The surface this nanobody covers is part strand and part helix, with hydrophobic patches lying beside acidic and other polar side chains. It belongs to an ACT domain-containing protein from Bacteroidota.

Target sequence: MRNDFIIEVLADNNFSVLNRMINVLNRRRVRIKKLVAHENEENFRKGGATMLLHTTPEMIEKVKQQLEKLIEVESANYYKADTVQRDALFSIDTLNDKHLSKSY

Starting nanobody (VHH): QVQLQESGGGLVQPGGSLRLSCTASESILSLVAIGWYRQISGKERELVARIIIKDGSLDYSDSVKGRFTITRDNTKNTVYLQMNSLKRGDTAVYYCNALSITGRRVRFIWGQGTQVTVSS

Modelled complex:
Amino acid sequence: MRNDFIIEVLADNNFSVLNRMINVLNRRRVRIKKLVAHENEENFRKGGATMLLHTTPEMIEKVKQQLEKLIEVESANYYKADTVQRDALFSIDTLNDKHLSKSY
Amino acid sequence: QVQLQESGGGLVQPGGSLRLSCTASESILSLVAIGWYRQISGKERELVARIIIKDGSLDYSDSVKGRFTITRDNTKNTVYLQMNSLKRGDTAVYYCNALSITGRRVRFIWGQGTQVTVSS
């Protein structure tokens, strides 16, 4: 059964870590509904990504495990997205997201 | 950044009660939402109870309605989960979670979790 999941990744911030994370998802053909990447404002060597993924419980667990094998990744944690969390992710990208008008 | 610290977990008999606390390192009035999730062993983390800060509305999962109550103390930056009529199926790690939006940055902030075990 496919659902929307949020996966939150905490990692060392080098240029290649984002590419490696995206490659994990692409190799498994996981649909990315939203990706927000950031660096830590107080420590440029740290950062992370929050991703909204549409996939199965089995696949999200595999993605978590593969992400955690990357040397730069400190942690990857996921949970099923609820409506409030999903809406919050889409509300910050008003220039690129036209679907928020459905509910608000 | 806001940090969350849970407390109050422990071992309790079926039918018993327990109160969890979650204290934020900053004012909870600046948050979008704050509440509790739980992870039953072998399952995904799921919502238990949540306060939407702007309007004070409360979200409860169906499995806890009538048994659990979420409250807050804004002066202590603390939310509480009163858990009554506990069942063995409530055994889980309970996590405090805050939803923060500052500027264009959405943060899902998690505590470390506190174990609740319902067992005779």
């Amino acid at each position: 059964m496919r659902n929307d999941f949020i996966i939150e990744v905490l990692a060392d911030n080098n240029f290649s870590v984002l590419n490696r994370m995206i490659n994990v998802l692409n190799r498994r053909r996981v649909r990315i509904k939203k990706l927000v990447a950031h660096e830590n404002e107080e420590n440029f060597r740290k950062g992370g990504a929050t991703m909204l993924l549409h996939t199965t419980p089995e696949m999200i667990e595999k993605v978590k495990q593969q992400l955690e094998k990357l040397i730069e990744v400190e942690s990857a944690n996921y949970y099923k997205a609820d409506t409030v969390q999903r809406d919050a992710l889409f509300s910050i990208d008003t220039l690129n997201d036209k679907h928020l008008s459905k509910s608000y | 950044q806001v940090q969350l610290q849970e407390s109050g977990g422990g071992l309790v008999q079926p039918g018993g009660s327990l109160r969890l606390s979650c204290t934020a390192s900053e004012s909870i009035l600046s948050l979008v939402a704050i509440g509790w999730y739980r992870q039953i062993s072998g399952k995904e983390r799921e919502l238990v109870a949540r306060i939407i800060i702007k309007d004070g509305s409360l979200d409860y999962s169906d499995s806890v309605k009538g048994r659990f109550t979420i409250t807050r103390d804004n002066t202590k930056n603390t939310v509480y989960l009163q858990m009554n009529s506990l069942k063995r199926g409530d055994t889980a790690v309970y996590y405090c979670n805050a939803l923060s939006i500052t500027g264009r940055r959405v943060r899902f902030i998690w505590g470390q979790g506190t174990q609740v075990t319902v067992s005779s």

Residues are numbered sequentially along each chain, without an antibody numbering scheme. Nothing here is measured in a lab: structures and outcomes alike are computed. Each design is built on and compared with the reference, the best design so far, which is initially the starting nanobody.

## Design 1

Problem: Is Val106→Phe a downgrade from the reference?

Solution: Yes, a predicted downgrade. In CDR3, Val106 rests against target Ala88, Leu89 and Ile92. Phenylalanine keeps these and adds target Ile6 and Thr50, but binder Phe108 loses target Thr50 and Leu89, and binder Tyr37 loses its hydrogen bond to target Asp82. The two phenylalanines may be competing for space.

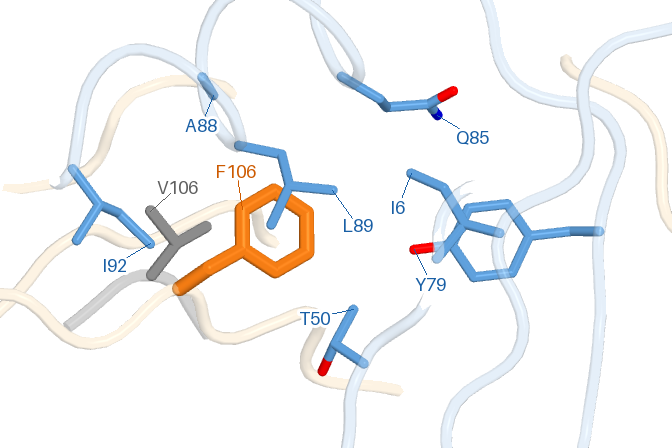
Val106→Phe, with the old side chain gray, the new one orange, and target residues including Ile6, Thr50 and Leu89 blue. In every panel, a dashed line is a polar contact in that particular model; a bond that most other predictions lack is treated as absent in the text.

## Design 2

Problem: Does Arg50→Thr + Asp59→Glu + Val106→Tyr make a better binder?

Solution: No, it is predicted to make a far worse one. In CDR2, Arg50 forms a salt bridge with target Asp82, while Asp59 only grazes target Val84. The variant cannot be placed reliably. Losing the bridge is a plausible cause, though tyrosine might also crowd CDR3.

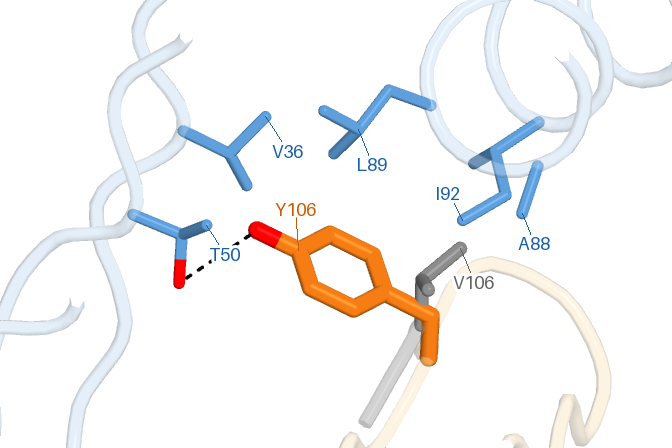
Val106→Tyr near target Ala88, Leu89 and Ile92.

## Design 3

Problem: Following Arg50→Gly, how does the binder compare with the reference?

Solution: Its predicted binding is far worse, and no dependable pose emerges. Glycine can neither pair with target Asp82 nor lean on target Val84, so this lone substitution suggests that the arginine anchors the interface.

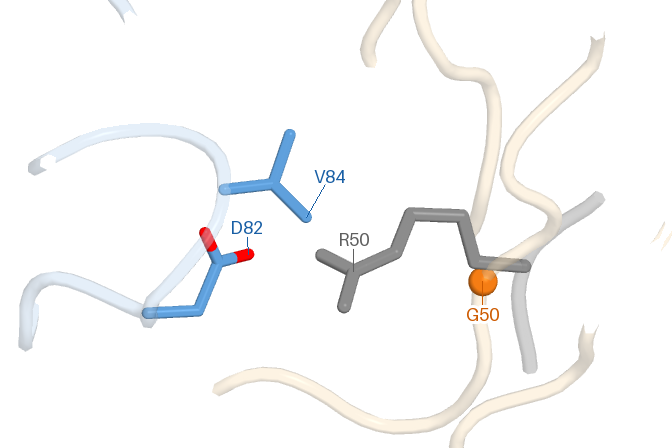
Arg50→Gly beside target Asp82 and Val84.

## Design 4

Problem: Does Leu99→Val + Ile101→Leu + Phe108→Leu improve binding?

Solution: No, predicted binding goes down. Within CDR3, Leu99 touches target Ala88, Ile101 skims the surface, and Phe108 spans target Ile6, Glu8, Thr50, Gln85 and Leu89. Shrinking two side chains may leave gaps, but the variant's placement is too uncertain to tell.

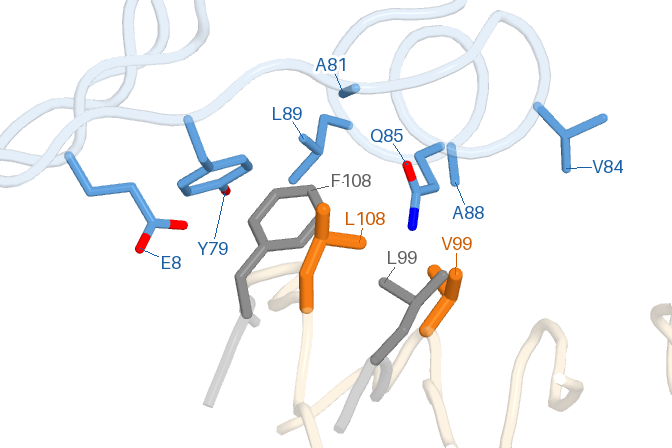
Phe108→Leu and Leu99→Val near target Glu8, Gln85, Ala88 and Leu89.

## Design 5

Problem: With Ile52→Phe, would the binder lose grip on the target?

Solution: No, its modelled grip tightens. This CDR2 position keeps its contact with target Val84 and now reaches target His99, which also gains a hydrogen bond from binder Ser57. The ring's longer reach seems to outweigh losses elsewhere, including binder Trp110's hydrogen bond to target Glu8. This becomes the reference.

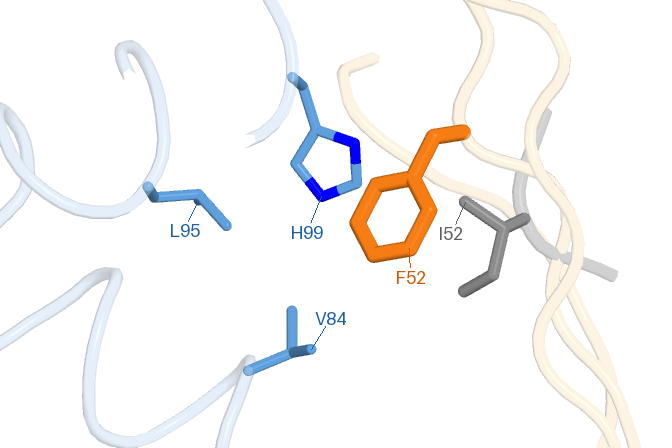
Ile52→Phe with target Val84, Leu95 and His99.

## Design 6

Problem: Should Ile101→Phe count as a downgrade?

Solution: No, it is a predicted upgrade. Isoleucine only brushes target Ile92 and Leu95, whereas phenylalanine settles against target Ala88, Ser91 and Ile92, probably burying more hydrophobic surface. Binder Val32 and Phe52 also pick up target Leu95 and Leu100, respectively. Phe101 joins Phe52 in the reference.

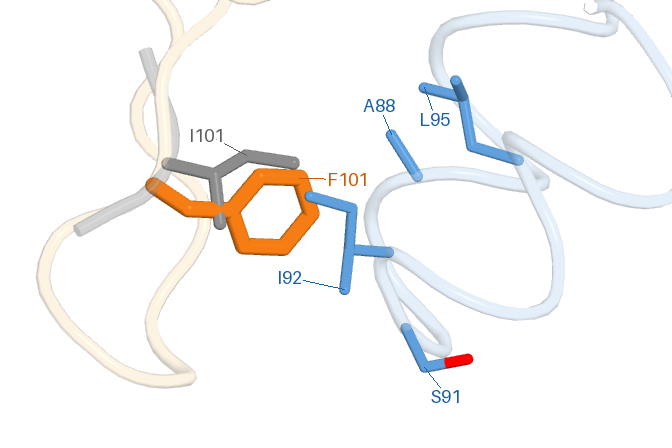
Ile101→Phe with target Ala88, Ser91, Ile92 and Leu95.

## Design 7

Problem: Does Ser57→Asp + Val106→Phe + Phe108→Ser make a better binder?

Solution: Yes, it is predicted to, and the pose shifts. In CDR2, Ser57 hardly meets the target, but Asp57 forms a salt bridge with target Lys98 and touches target His99. Binder Phe106 keeps target Ala88 and exchanges target Leu89 for Thr94, Leu100, Ser103 and Tyr104. Binder Ser108 gives up the ring's contact with target Ile6 and hydrogen-bonds to target Glu8 and Gln85.

Val106→Phe alone hurt the prediction in Design 1, so shrinking its neighbor at 108 may make room for it, although no substitution can be credited separately. All three enter the reference.

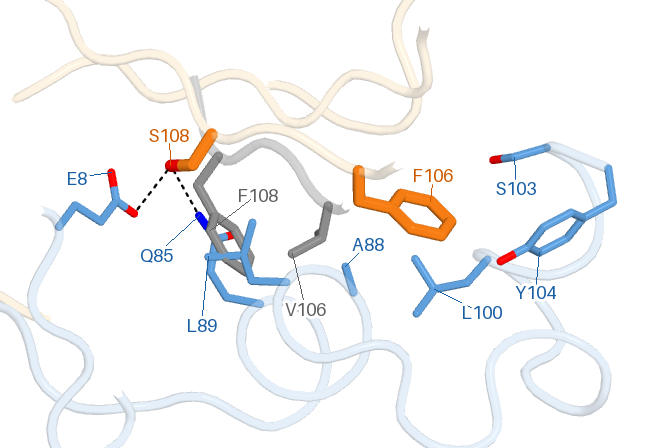
Phe108→Ser and Val106→Phe among target Glu8, Gln85, Leu100 and Tyr104.

## Design 8

Problem: After Phe52→Lys + Phe101→Ile + Phe106→Val, how does binding compare with the reference?

Solution: It is computed to be far worse. Binder Lys52 loses target His99 and scarcely reaches target Val84. Binder Ile101 loses target Ser103 and Tyr104, the ring's partners in the reference, and binder Val106 retains only target Ala88. The pose moves and the salt bridge to target Lys98 disappears, suggesting that the rings collectively hold this arrangement.

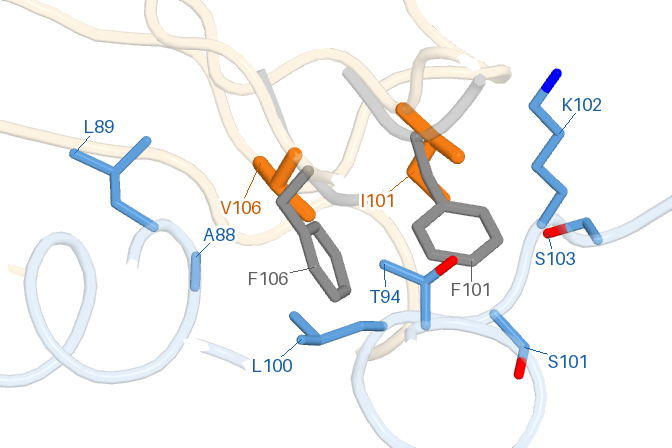
Phe106→Val and Phe101→Ile near target Ala88, Thr94, Leu100 and Ser103.

## Design 9

Problem: Does Val32→Ser + Phe106→Leu + Arg107→Tyr improve binding?

Solution: No, predicted binding falls sharply. In CDR1, Ser32 turns a glancing contact into a hydrogen bond with the backbone of target Leu100. In CDR3, however, Leu106 misses target Ser103 and Tyr104, and Tyr107 forfeits arginine's salt bridge with target Glu41. The bridge to target Lys98 goes too, and the new hydrogen bond apparently cannot compensate.

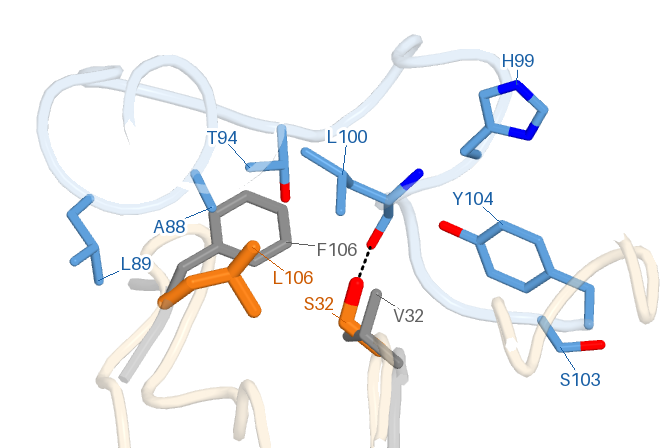
Phe106→Leu and Val32→Ser near target Leu100, Ser103 and Tyr104.

## Design 10

Problem: Would Leu99→Ile loosen the binder's grip?

Solution: Yes, the predicted grip loosens greatly, leaving no trustworthy pose. Binder Leu99 sits against target Ala88. Isoleucine is the same size but branches nearer the backbone, so shape may be critical here. That modest contact alone does not explain so large a drop.

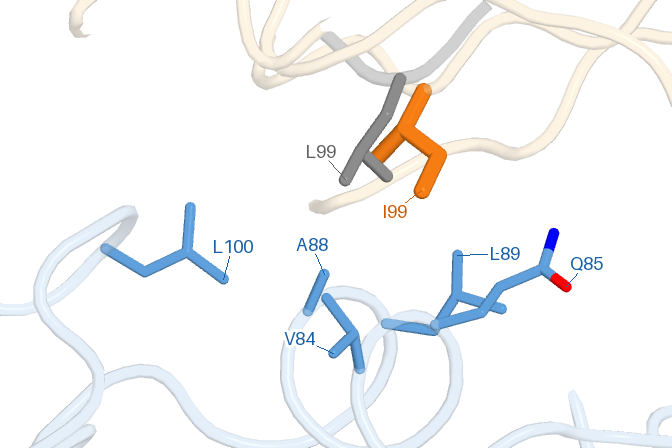
Leu99→Ile near target Gln85, Ala88 and Leu89.

## Design 11

Problem: Is Val32→Ile + Phe101→Ile + Ser108→Ala a downgrade?

Solution: Yes, a large predicted downgrade. Binder position 32 remains marginal, while binder Ile101 loses the packing against target Ser103 and Tyr104. Binder Ala108 still touches target Leu89 but lacks a hydroxyl for target Glu8 and Gln85. Either loss, or both, could be responsible.

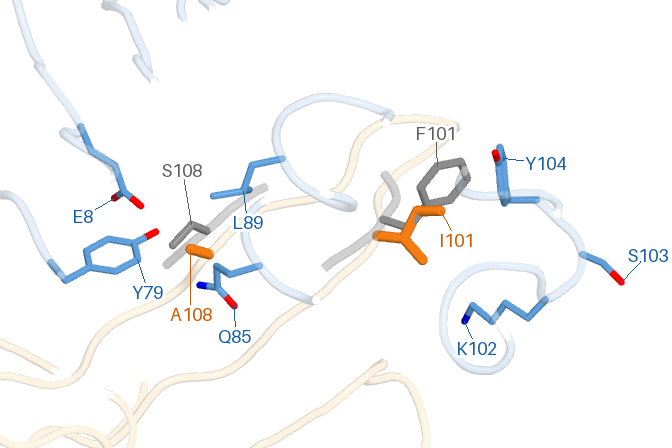
Ser108→Ala and Phe101→Ile with target Glu8, Gln85, Ser103 and Tyr104.

## Design 12

Problem: Does Arg50→Leu make a better binder?

Solution: No, the prediction is a far worse one, with no reliable placement. Leucine could offer hydrophobic bulk to target Val84, but no charge to target Asp82. Together with the glycine and threonine designs, this suggests that arginine's charge and reach matter.

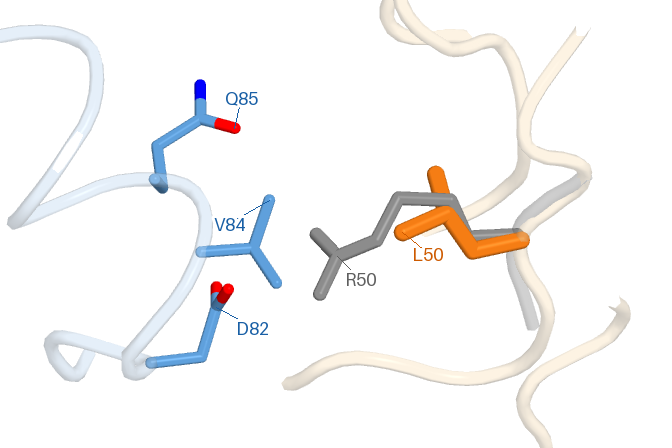
Arg50→Leu laid onto the earlier design's pose, beside target Asp82, Val84 and Gln85.

## Design 13

Problem: Following Asp55→Glu, how does the binder compare with the reference?

Solution: It is expected to bind comparably. In CDR2, Asp55 hydrogen-bonds to target His99, while the longer glutamate lies against target His99 and Lys102. With the charge preserved, the trade appears even. The reference keeps Asp55.

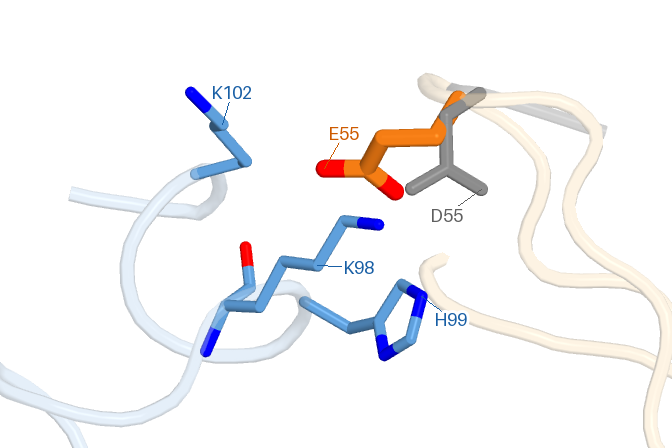
Asp55→Glu with target Lys98, His99 and Lys102.

## Design 14

Problem: Does Phe52→Gln + Asp57→His + Leu99→Phe improve binding?

Solution: No, predicted binding drops steeply. The substitutions remove the ring against target Val84 and His99, take away the charge facing target Lys98, and add bulk beside target Ala88. Each could hurt, but there is no credible pose to examine.

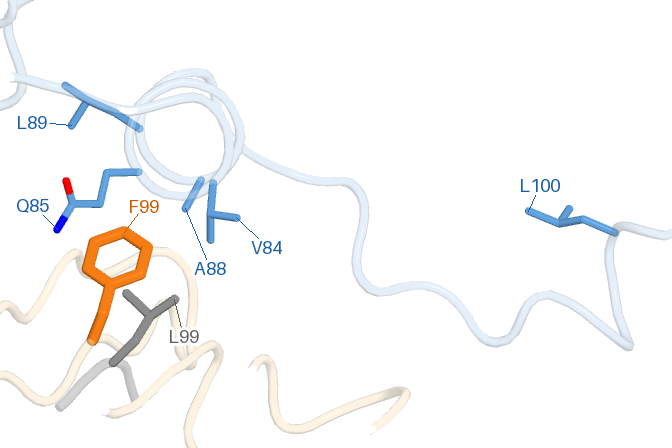
Leu99→Phe near target Val84, Ala88 and Leu100.

## Design 15

Problem: With Phe106→Tyr, would the binder lose grip?

Solution: Yes, its modelled grip loosens. Tyrosine keeps target Ala88 and Leu100 and hydrogen-bonds to the latter's backbone, but loses target Thr94, Ser103 and Tyr104. Accommodating the hydroxyl seems to cost more packing than the bond repays.

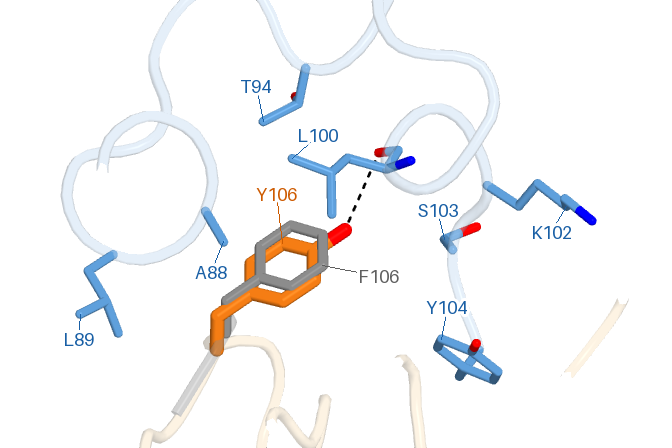
Phe106→Tyr among target Ala88, Thr94, Leu100 and Tyr104.

## Design 16

Problem: Should Leu99→Lys count as a downgrade?

Solution: Yes, a large one in the prediction, and the pose is unresolved. Lysine would bring a charge to leucine's nonpolar contact with target Ala88. Since hydrophobic replacements also fare poorly, fit probably matters as well as polarity.

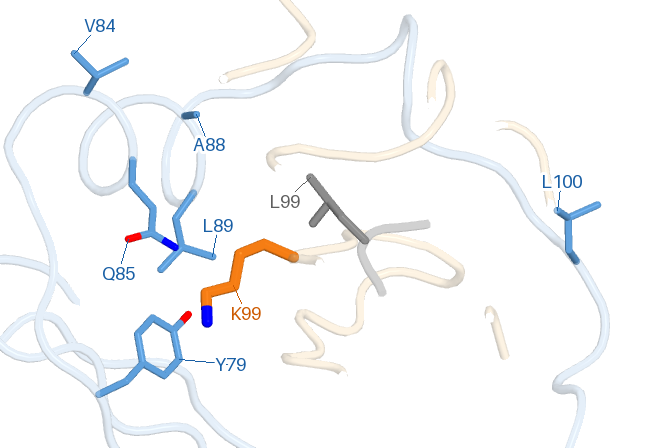
Leu99→Lys near target Val84, Gln85, Ala88 and Leu89.

## What this target wants

The best is Design 7, carrying Ile52→Phe + Ser57→Asp + Ile101→Phe + Val106→Phe + Phe108→Ser. It has a confidently modelled interface and is predicted to bind far better than the start.

Final sequence: QVQLQESGGGLVQPGGSLRLSCTASESILSLVAIGWYRQISGKERELVARIFIKDGDLDYSDSVKGRFTITRDNTKNTVYLQMNSLKRGDTAVYYCNALSFTGRRFRSIWGQGTQVTVSS

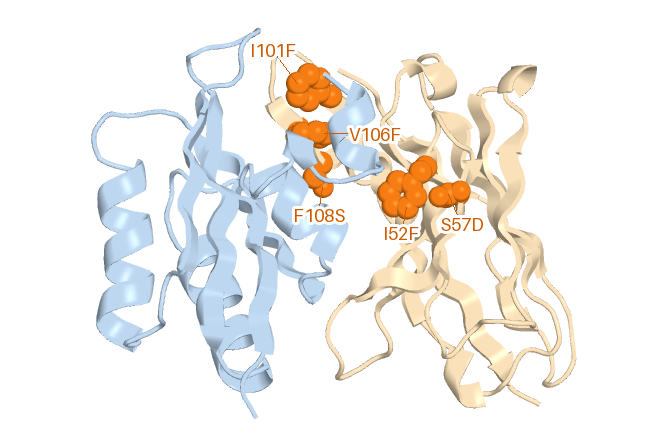
The final complex, with the target pale blue, the binder pale orange, and side chains that differ from the start as orange spheres.

The predictions favor keeping binder Arg50 opposite target Asp82 and binder Leu99 against target Ala88. They also favor phenylalanine at binder positions 52, 101 and 106: the first against target Val84 and His99, the other two against target Ser103 and Tyr104.

Around these, the favored design places binder Asp57 by target Lys98, binder Arg107 by target Glu41, and a small, polar Ser108 by target Glu8 and Gln85, though none of these is tested alone. Binder position 55 accepts either acidic residue. The unchanged framework contributes too, with Tyr37, Arg45 and Trp110 gathered around target Tyr79.

The predictions argue against replacing binder Arg50 or Leu99, even conservatively in leucine's case, and against shrinking the three rings or adding a hydroxyl at 106. They also caution against phenylalanine at both 106 and 108, where the value of a large side chain appears to depend on the room its neighbor leaves.